# Designing an antibody Fv against a bacterial AsnC/Lrp ligand-binding domain

The target, a transcription regulator AsnC/Lrp ligand binding domain-containing protein: MMSAYVLVQLGDVSGWSDVDELHHALHAVSGVKTVHLLAGPTDIMLYVEAADQMGLVNVVAAVRGLKGVRSTDTRIVMPM

The starting Fv, numbered sequentially along VH and VL: VH: EVQLVESGGGLVKPGGSLKLSCAASGFTFSNYFMSWVRQTPEKRLEWVAMIWPNGSRTYYPDSVKGRFTISRDNAKNTLYLQMSSLRSEDTAMYYCARSTHQYSLDYWGQGTLVTVSA VL: DIQMTQSPASQSASLGESVTITCLASQTVSTYLAWYQQKPGKSPQLLIYAASNLADGVPSRFSGSGSGTKFSFKISSLQAEDFVSYYCQQHSSFPETFGGGTKLEIK

Predicted structure:
């Protein structure tokens, strides 16, 4: 099993309803475990889990496909 | 306790500039969205600016866009509104307000009066 | 921009009565609707958030309802201090917009 933090930058936001709709849609992506709106410089931080590397790619691809996501940056969790 | 104290209001001629300040205390300022709202002599309320907690995004209605700039200094717990190209219709009481996604404008300052008159 | 049409602009009532104030939005605002009270010479204070939730310390005689485009604000058992001004505000879309206000006057 792999886990990662996915840093998300919002696209154009035209109201609070846009942020809430994206928050709900992010929670609905399989493998997304937490969704947090941040003060910045990153707008949203996700914690994600996947079975393997391909699973992680698929989670990130689904996130990137959502309306309101400008960009993502994946930070894979290293074992301690 | 949450406190917001505006300052910098005054009398200014049309076309002039003025910078408002809002000193915040009693909460972690850098975690909150902040807004400016004005109230006209006719008692109408108009939202005029909002800024993201880290200052990365700002929003304005068309009535002030390009003339007003909201900014913040999180190290000083201070919100600002730089106003330029002022018009008589900008005459109002200007309120600093704390914004949250859920509650909208949950705490307001006492206001600072801006009068734009020839 | 979403226009908020608040009615009535002014309302007379007696102590102990109930009043209802209405806000209509030109487009859906879901439940992103707040109500504020403003006493003369003071700044507005939040009473209701998310259309129906009382802010902390707000008496239970105040209530809000609605979603989408039509919202109601009710004061039950009017007290003397309630004869002041009230505003609705949408924050679903930028620019955030206020209703025109309602001044509540004692009969």
């Amino acid at each position: 099993m792999m886990s990662a933090y996915v840093l998300v930058q919002l696209g154009d936001v035209s109201g609070w309803s846009d942020v809430d709709e994206l928050h709900h849609a992010l929670h609905a992506v399989s493998g997304v475990k937490t969704v947090h709106l941040l003060a910045g410089p990153t707008d949203i931080m996700l914690y994600v889990e996947a079975a393997d590397q391909m699973g992680l790619v698929n989670v990130v691809a689904a996130v990137r496909g959502l309306k309101g996501v400008r960009s993502t940056d994946t930070r894979i969790v290293m074992p301690m | 306790e949450v406190q917001l104290v505006e300052s910098g209001g005054g009398l200014v001629k049309p076309g002039g500039s003025l910078k408002l300040s809002c000193a915040a205390s009693g909460f972690t300022f850098s975690n909150y969205f902040m807004s400016w709202v004005r109230q006209t002599p006719e008692k109408r309320l108009e939202w005029v600016a909002m800024i993201w907690p880290n200052g990365s995004r700002t929003y304005y209605p068309d009535s002030v866009k390009g003339r007003f700039t909201i900014s913040r200094d999180n190290a000083k717990n201070t919100l600002y509104l730089q106003m330029s190209s002022l018009r008589s219709e900008d005459t109002a009481m200007y309120y600093c307000a704390r914004s949250t996604h859920q509650y909208s404008l949950d705490y307001w300052g006492q206001g600072t009066l801006v009068t734009v008159s020839a | 921009d979403i226009q908020m049409t608040q009615s009535p602009a002014s309302q007379s009532a007696s102590l102990g009565e109930s009043v209802t104030i209405t806000c209509l939005a030109s487009q859906t605002v879901s439940t992103y609707l707040a109500w504020y009270q403003q006493k003369p010479g003071k700044s507005p204070q939040l009473l209701i958030y998310a259309a129906s939730n009382l802010a902390d310390g707000v008496p239970s005689r105040f209530s809000g309802s609605g979603s989408g485009t039509k919202f109601s604000f009710k004061i039950s058992s009017l007290q003397a201090e309630d004869f002041v001004s009230y505003y609705c505000q949408q924050h679903s879309s930028f620019p955030e917009t206020f209703g025109g206000g309602t001044k509540l006057e004692i009969k």

Binding was never measured; every structure and outcome here is a computed prediction.

## The VH 57 and 59 patch and the VL third loop

Is binding enhanced by combining VH Arg57Lys, VH Tyr59Trp and VL Phe94Glu? No, predicted binding falls below that of the template, the best design so far. In the template, VH Arg57 forms a salt bridge with target Asp43 and hydrogen-bonds to the backbone of target Leu10 and Gly11. VH Tyr59 rests on target Val13, and VL Phe94 on target Ser14, Gly15 and Trp16. Lysine offers fewer hydrogen bonds, and glutamate cannot match aromatic packing, but the variant has no reliable pose to confirm either explanation.

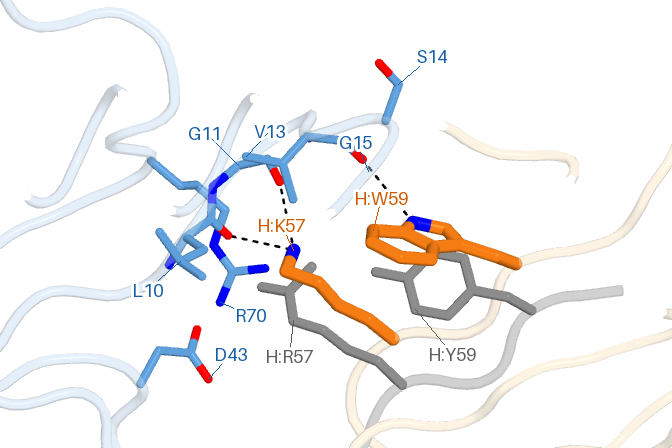
VH Arg57Lys and Tyr59Trp near target Leu10, Gly11, Val13 and Asp43, with old side chains gray, new ones orange and target residues blue. In every panel, a dashed line is a polar contact in that particular model; only those that persist from model to model count as bonds in the text.

Does VL Ser93His with VL Phe94Tyr bind more tightly or more loosely than the template? Neither; it is predicted to bind about as well. VL His93 only grazes the target, as serine did. VL Tyr94 keeps the backbone hydrogen bond to target Ser14 but no longer packs on target Trp16. VH Trp52 shifts from target Trp16 to Leu10 and Val19, so gains and losses may cancel.

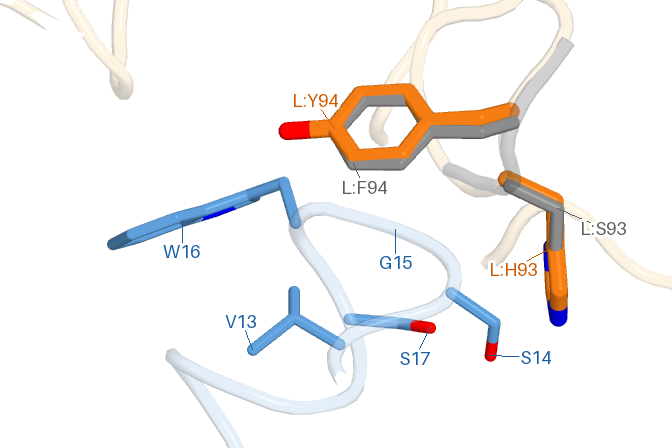
VL Phe94Tyr and Ser93His beside target residues Val13 through Ser17.

## Around the target's Trp16 helix

Do VH Tyr103His, VL Ser30Arg and VL Ser92Ile together increase binding, decrease it or leave it unchanged? Predicted binding increases, and this variant becomes the template. VL Ser30 had no stable contact, whereas the longer, positive arginine forms a salt bridge with target Glu21. VL Ile92 trades a side-chain hydrogen bond to target Ser17 for packing, keeping its backbone bonds. Neither residue at VH 103 makes steady contact here. The salt bridge plausibly helps, though its contribution is not isolated.

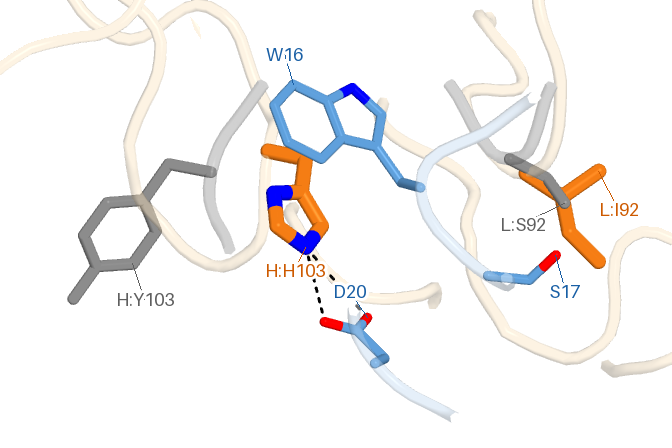
VL Ser92Ile and VH Tyr103His with target Trp16, Ser17 and Asp20.

Would one anticipate weaker binding from VL Arg30Asn, Ile92Gly and Glu96Met together? Yes, weaker binding is predicted. Neutral VL Asn30 loses the salt bridge to target Glu21, VL Gly92 has no side chain to lay against target Ser17, and VL Met96 drops glutamate's hydrogen bond to target Trp16. VL Tyr32 also loses its packing on that tryptophan. Any of these losses could contribute.

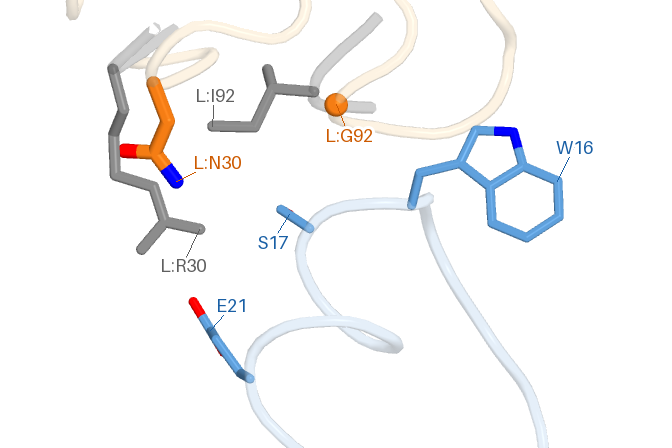
VL Ile92Gly and Arg30Asn with target Trp16, Ser17 and Glu21.

Would a variant carrying VL Arg30Lys, Tyr32Trp and Ile92Ser bind less well than the template? Yes, the prediction is that it would. VL Lys30 preserves the salt bridge, and VL Ser92 swaps packing on target Ser17 back for a hydrogen bond. VL Trp32 still covers target Trp16 and Asp20, but loses tyrosine's packing on Ser17 and its hydrogen bond to Asp20. A larger ring may be a poor exchange for a well-placed hydroxyl.

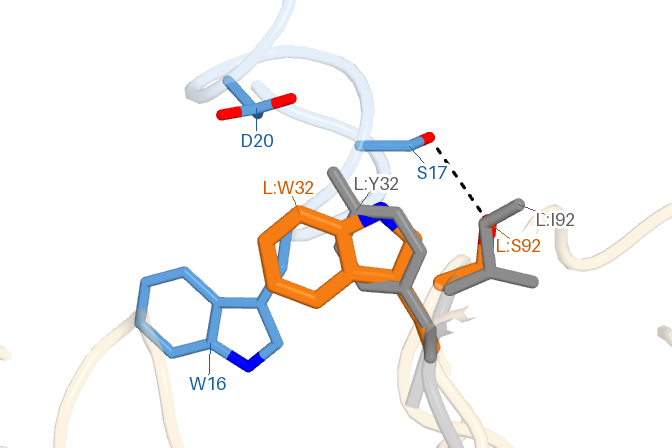
VL Ile92Ser and Tyr32Trp beside target Trp16, Ser17 and Asp20.

How does VL Tyr32Pro alone compare with the template in affinity? Its predicted affinity falls short. Proline keeps none of tyrosine's contacts with target Trp16, Ser17 and Asp20. The salt bridge from VL Arg30 to target Glu21 also disappears, suggesting that the change disturbs the surrounding loop.

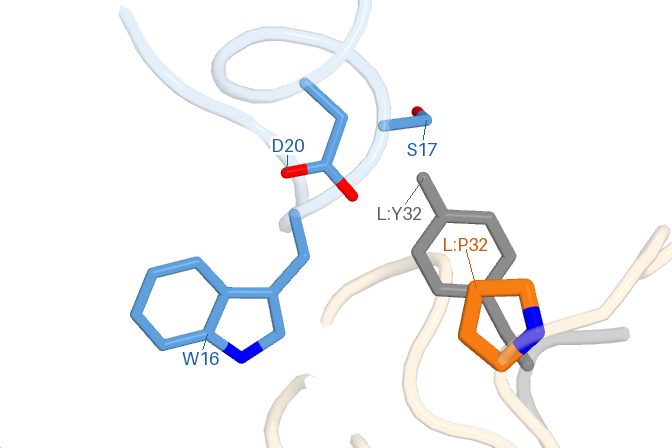
VL Tyr32Pro with target Trp16, Ser17 and Asp20.

## The VH and VL residues flanking target Trp16

Is binding enhanced by VH Trp52Ile? No, predicted binding is greatly diminished. The template's VH Trp52 packs on target Trp16, and with isoleucine no dependable pose emerges. Both side chains are hydrophobic, so the site probably needs the breadth of the flat indole ring.

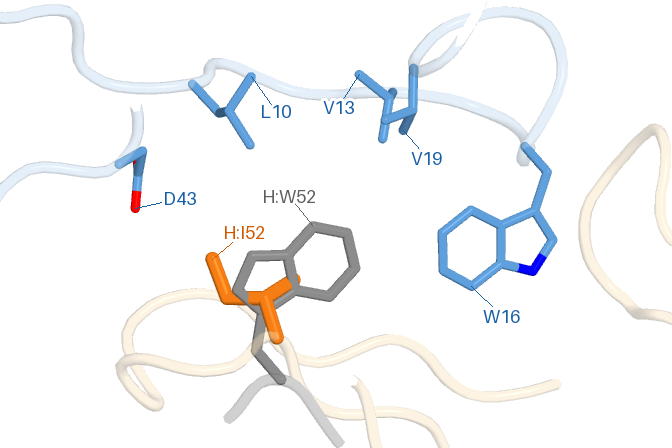
VH Trp52Ile among target Leu10, Val13, Trp16, Val19 and Asp43.

Does VH Phe33Trp with VL Ser93Arg bind more tightly or more loosely? More tightly, by prediction, and both changes enter the template. VH Trp33 keeps phenylalanine's contact with target Trp16 and extends to target Leu37. Where VL Ser93 merely brushed the surface, arginine hydrogen-bonds to target Ser14 and Ser17 and pairs with target Asp18. VH Arg57 stops packing on target Leu10, but the added hydrophobic and charged contacts apparently outweigh that loss.

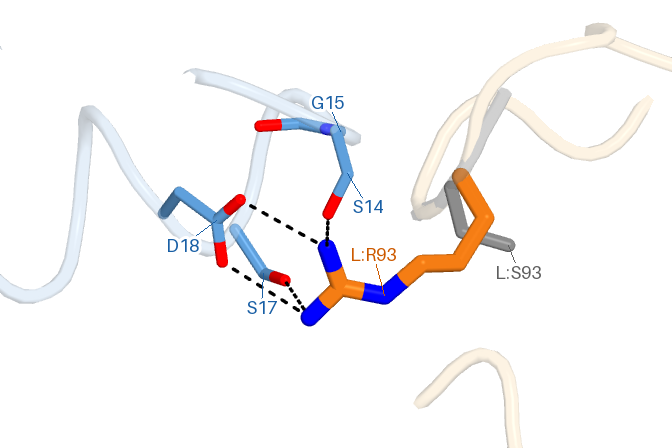
VL Ser93Arg beside target Ser14, Gly15, Ser17 and Asp18.

Do VL Tyr32Ser, Ile92Val and Arg93Gln together raise binding, lower it or leave it unchanged? They lower predicted binding. VL Ser32 has a hydroxyl but is apparently too short to take over tyrosine's contacts. VL Val92 keeps its backbone bonds without packing on target Ser17, and neutral VL Gln93 loses arginine's hydrogen bonds and the salt bridge to target Asp18. VL Glu96 gains packing on target Trp16, evidently too little to compensate.

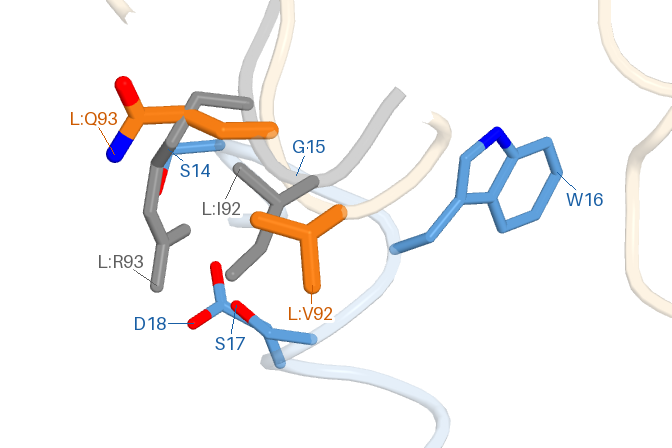
VL Ile92Val and Arg93Gln beside target residues Ser14 through Asp18.

Would one expect VH Trp52Leu, VL Arg30Asn and VL Phe94Asn together to weaken binding? Yes, much weaker binding is expected, and no trustworthy pose is found. The changes remove two rings that pack on target Trp16 and the charge that pairs with target Glu21. The outcome fits the earlier loss of VH Trp52, though all three changes may matter.

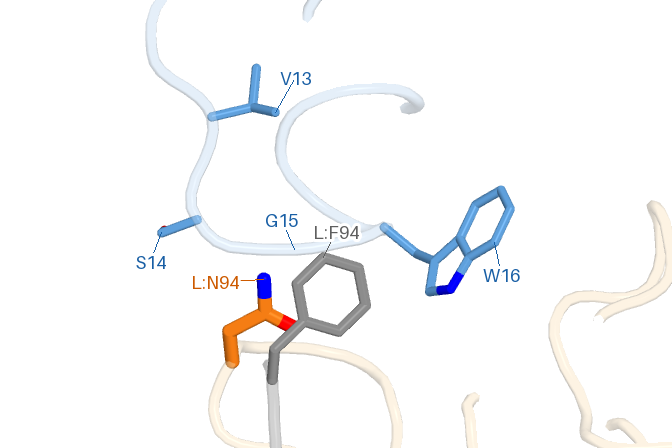
VL Phe94Asn beside target Val13, Ser14, Gly15 and Trp16.

Would VL Tyr32His bind less well than the template? Yes, far less well in the prediction. Histidine keeps the hydrogen bond to target Asp20 but loses the packing on target Trp16, Ser17 and Asp20. Taken with the tryptophan variant, this suggests that the site wants both packing and a hydrogen bond. The contacts do not explain why histidine costs more than proline did on an earlier template.

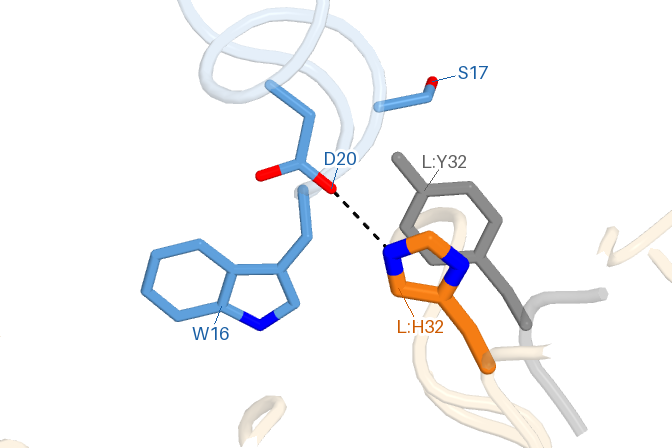
VL Tyr32His with target Trp16, Ser17 and Asp20.

## The target's Leu10 to Gly15 stretch

How does the combination of VH Arg57Tyr, VL Phe94Val and VL Glu96Gln compare with the template? Its predicted affinity falls far short, and its pose is uncertain. Tyrosine cannot reproduce arginine's salt bridge to target Asp43, valine offers target Ser14 through Trp16 less surface than phenylalanine, and glutamine removes the charge from a hydrogen-bond partner of target Trp16. Their separate costs remain unknown.

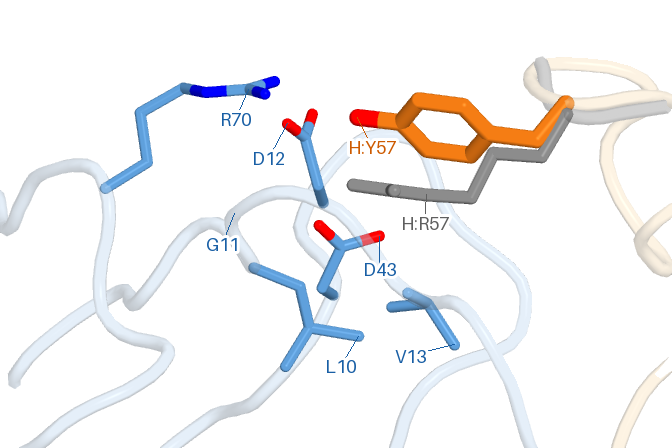
VH Arg57Tyr, overlaid on the template's pose, near target Leu10 through Val13, Asp43 and Arg70.

Is binding enhanced by VH Tyr59Phe? No, predicted binding is essentially unaltered, and the template keeps tyrosine. Phenylalanine loses the hydrogen bond to the backbone of target Val13 but still packs on that residue, so the hydroxyl appears dispensable.

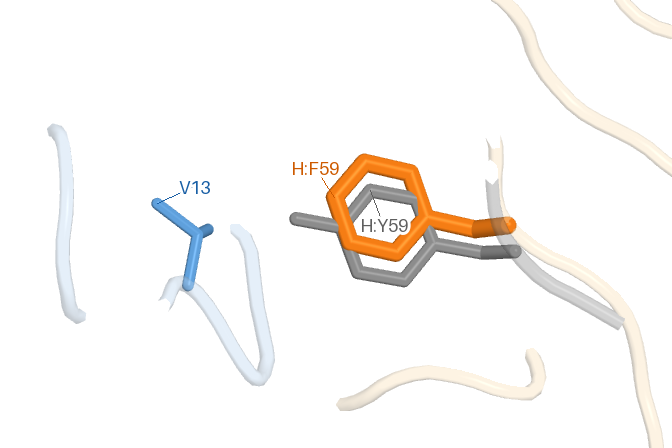
VH Tyr59Phe beside target Val13.

Does a variant with VH Ser99Lys, VL Arg30Asn and VL Arg93Lys bind more tightly or more loosely? More loosely, according to the prediction. VH Lys99 packs on target Trp16, which serine hardly reached, but VL Asn30 gives up target Glu21. VL Lys93, though still positive, loses the bonds to target Ser14, Ser17 and Asp18. Arginine's reach and multiple hydrogen-bond donors seem to suit that spot better than charge alone.

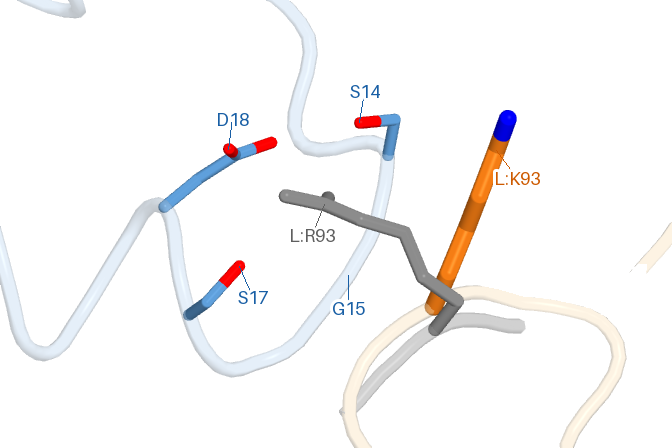
VL Arg93Lys beside target Ser14, Gly15, Ser17 and Asp18.

## The VH first loop and target Leu37 to Ala39

Do VH Trp33His, VH His103Pro and VL Glu96Met together increase binding, decrease it or leave it unchanged? Predicted binding decreases sharply. The smaller VH His33 touches target Trp16 but loses target Leu37. VH Pro103 packs on target Trp16, as histidine does in this template. VL Met96 again drops the hydrogen bond to that tryptophan, and VH Trp52 loses contact with it too, suggesting a loosened pocket.

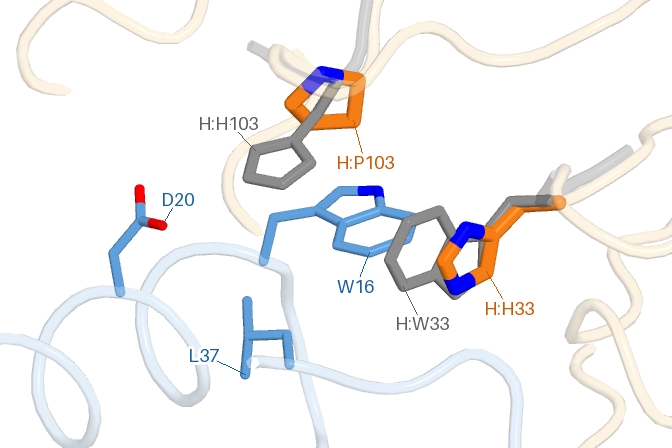
VH Trp33His and His103Pro with target Trp16, Asp20 and Leu37.

Would one anticipate weaker binding from VH Asn31Ile? No, better binding is predicted, and the change is kept. Asparagine had no lasting contact, while isoleucine just brushes target Ala39. A nonpolar side chain may suit that neighbor, but so light a touch does not fully explain the gain.

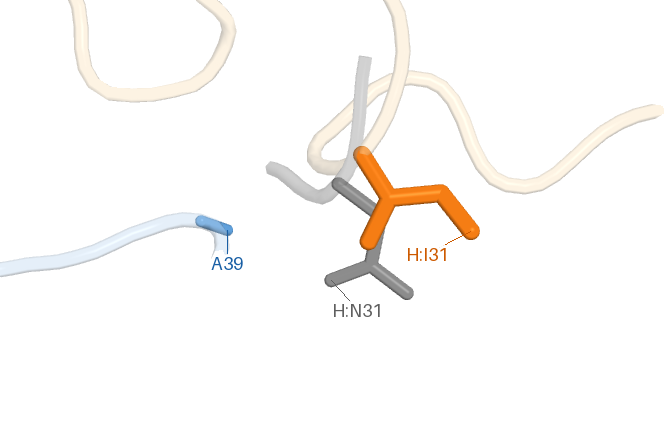
VH Asn31Ile beside target Ala39.

## What the target wants from a binder

The best design carries VH Asn31Ile, Phe33Trp and Tyr103His with VL Ser30Arg, Ser92Ile and Ser93Arg. It has a confidently modelled interface and is predicted to bind far better than the starting Fv.

Its sequence: VH: EVQLVESGGGLVKPGGSLKLSCAASGFTFSIYWMSWVRQTPEKRLEWVAMIWPNGSRTYYPDSVKGRFTISRDNAKNTLYLQMSSLRSEDTAMYYCARSTHQHSLDYWGQGTLVTVSA VL: DIQMTQSPASQSASLGESVTITCLASQTVRTYLAWYQQKPGKSPQLLIYAASNLADGVPSRFSGSGSGTKFSFKISSLQAEDFVSYYCQQHIRFPETFGGGTKLEIK

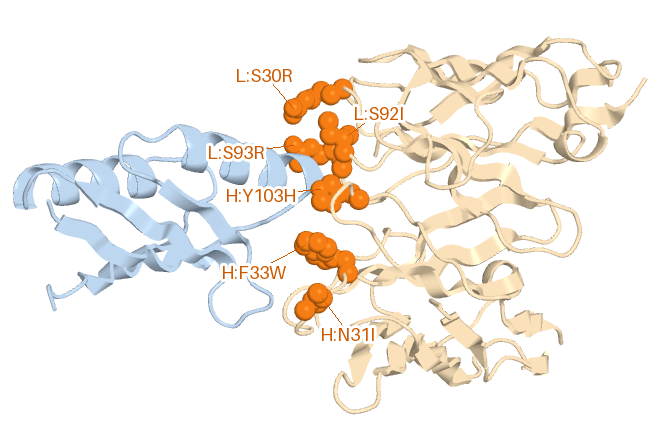
The final complex, with the target pale blue, the Fv pale orange and side chains that differ from the start as orange spheres.

The predictions favor an aromatic enclosure for target Trp16, built from tryptophans at VH 33 and 52, VL Tyr32 and VL Phe94. VH Met50 and His103 add packing, and VL Glu96 supplies a hydrogen bond. In this design, VL Tyr32 and VH His103 also hydrogen-bond to target Asp20.

Around that core, they favor positive side chains facing the target's acids: VH Arg57 at Asp43, VL Arg30 at Glu21 and VL Arg93 at Asp18. Lysine keeps the bridge at VL 30 but not at VL 93. Isoleucine is favored at VL 92, against target Ser17, and at VH 31, near target Ala39. Either tyrosine or phenylalanine serves at VH 59.

The predictions argue most clearly against replacing VL Tyr32 or putting an aliphatic residue at VH 52. Variants that give up the arginines or VL Glu96 also fare worse, although those changes always come in combination with others.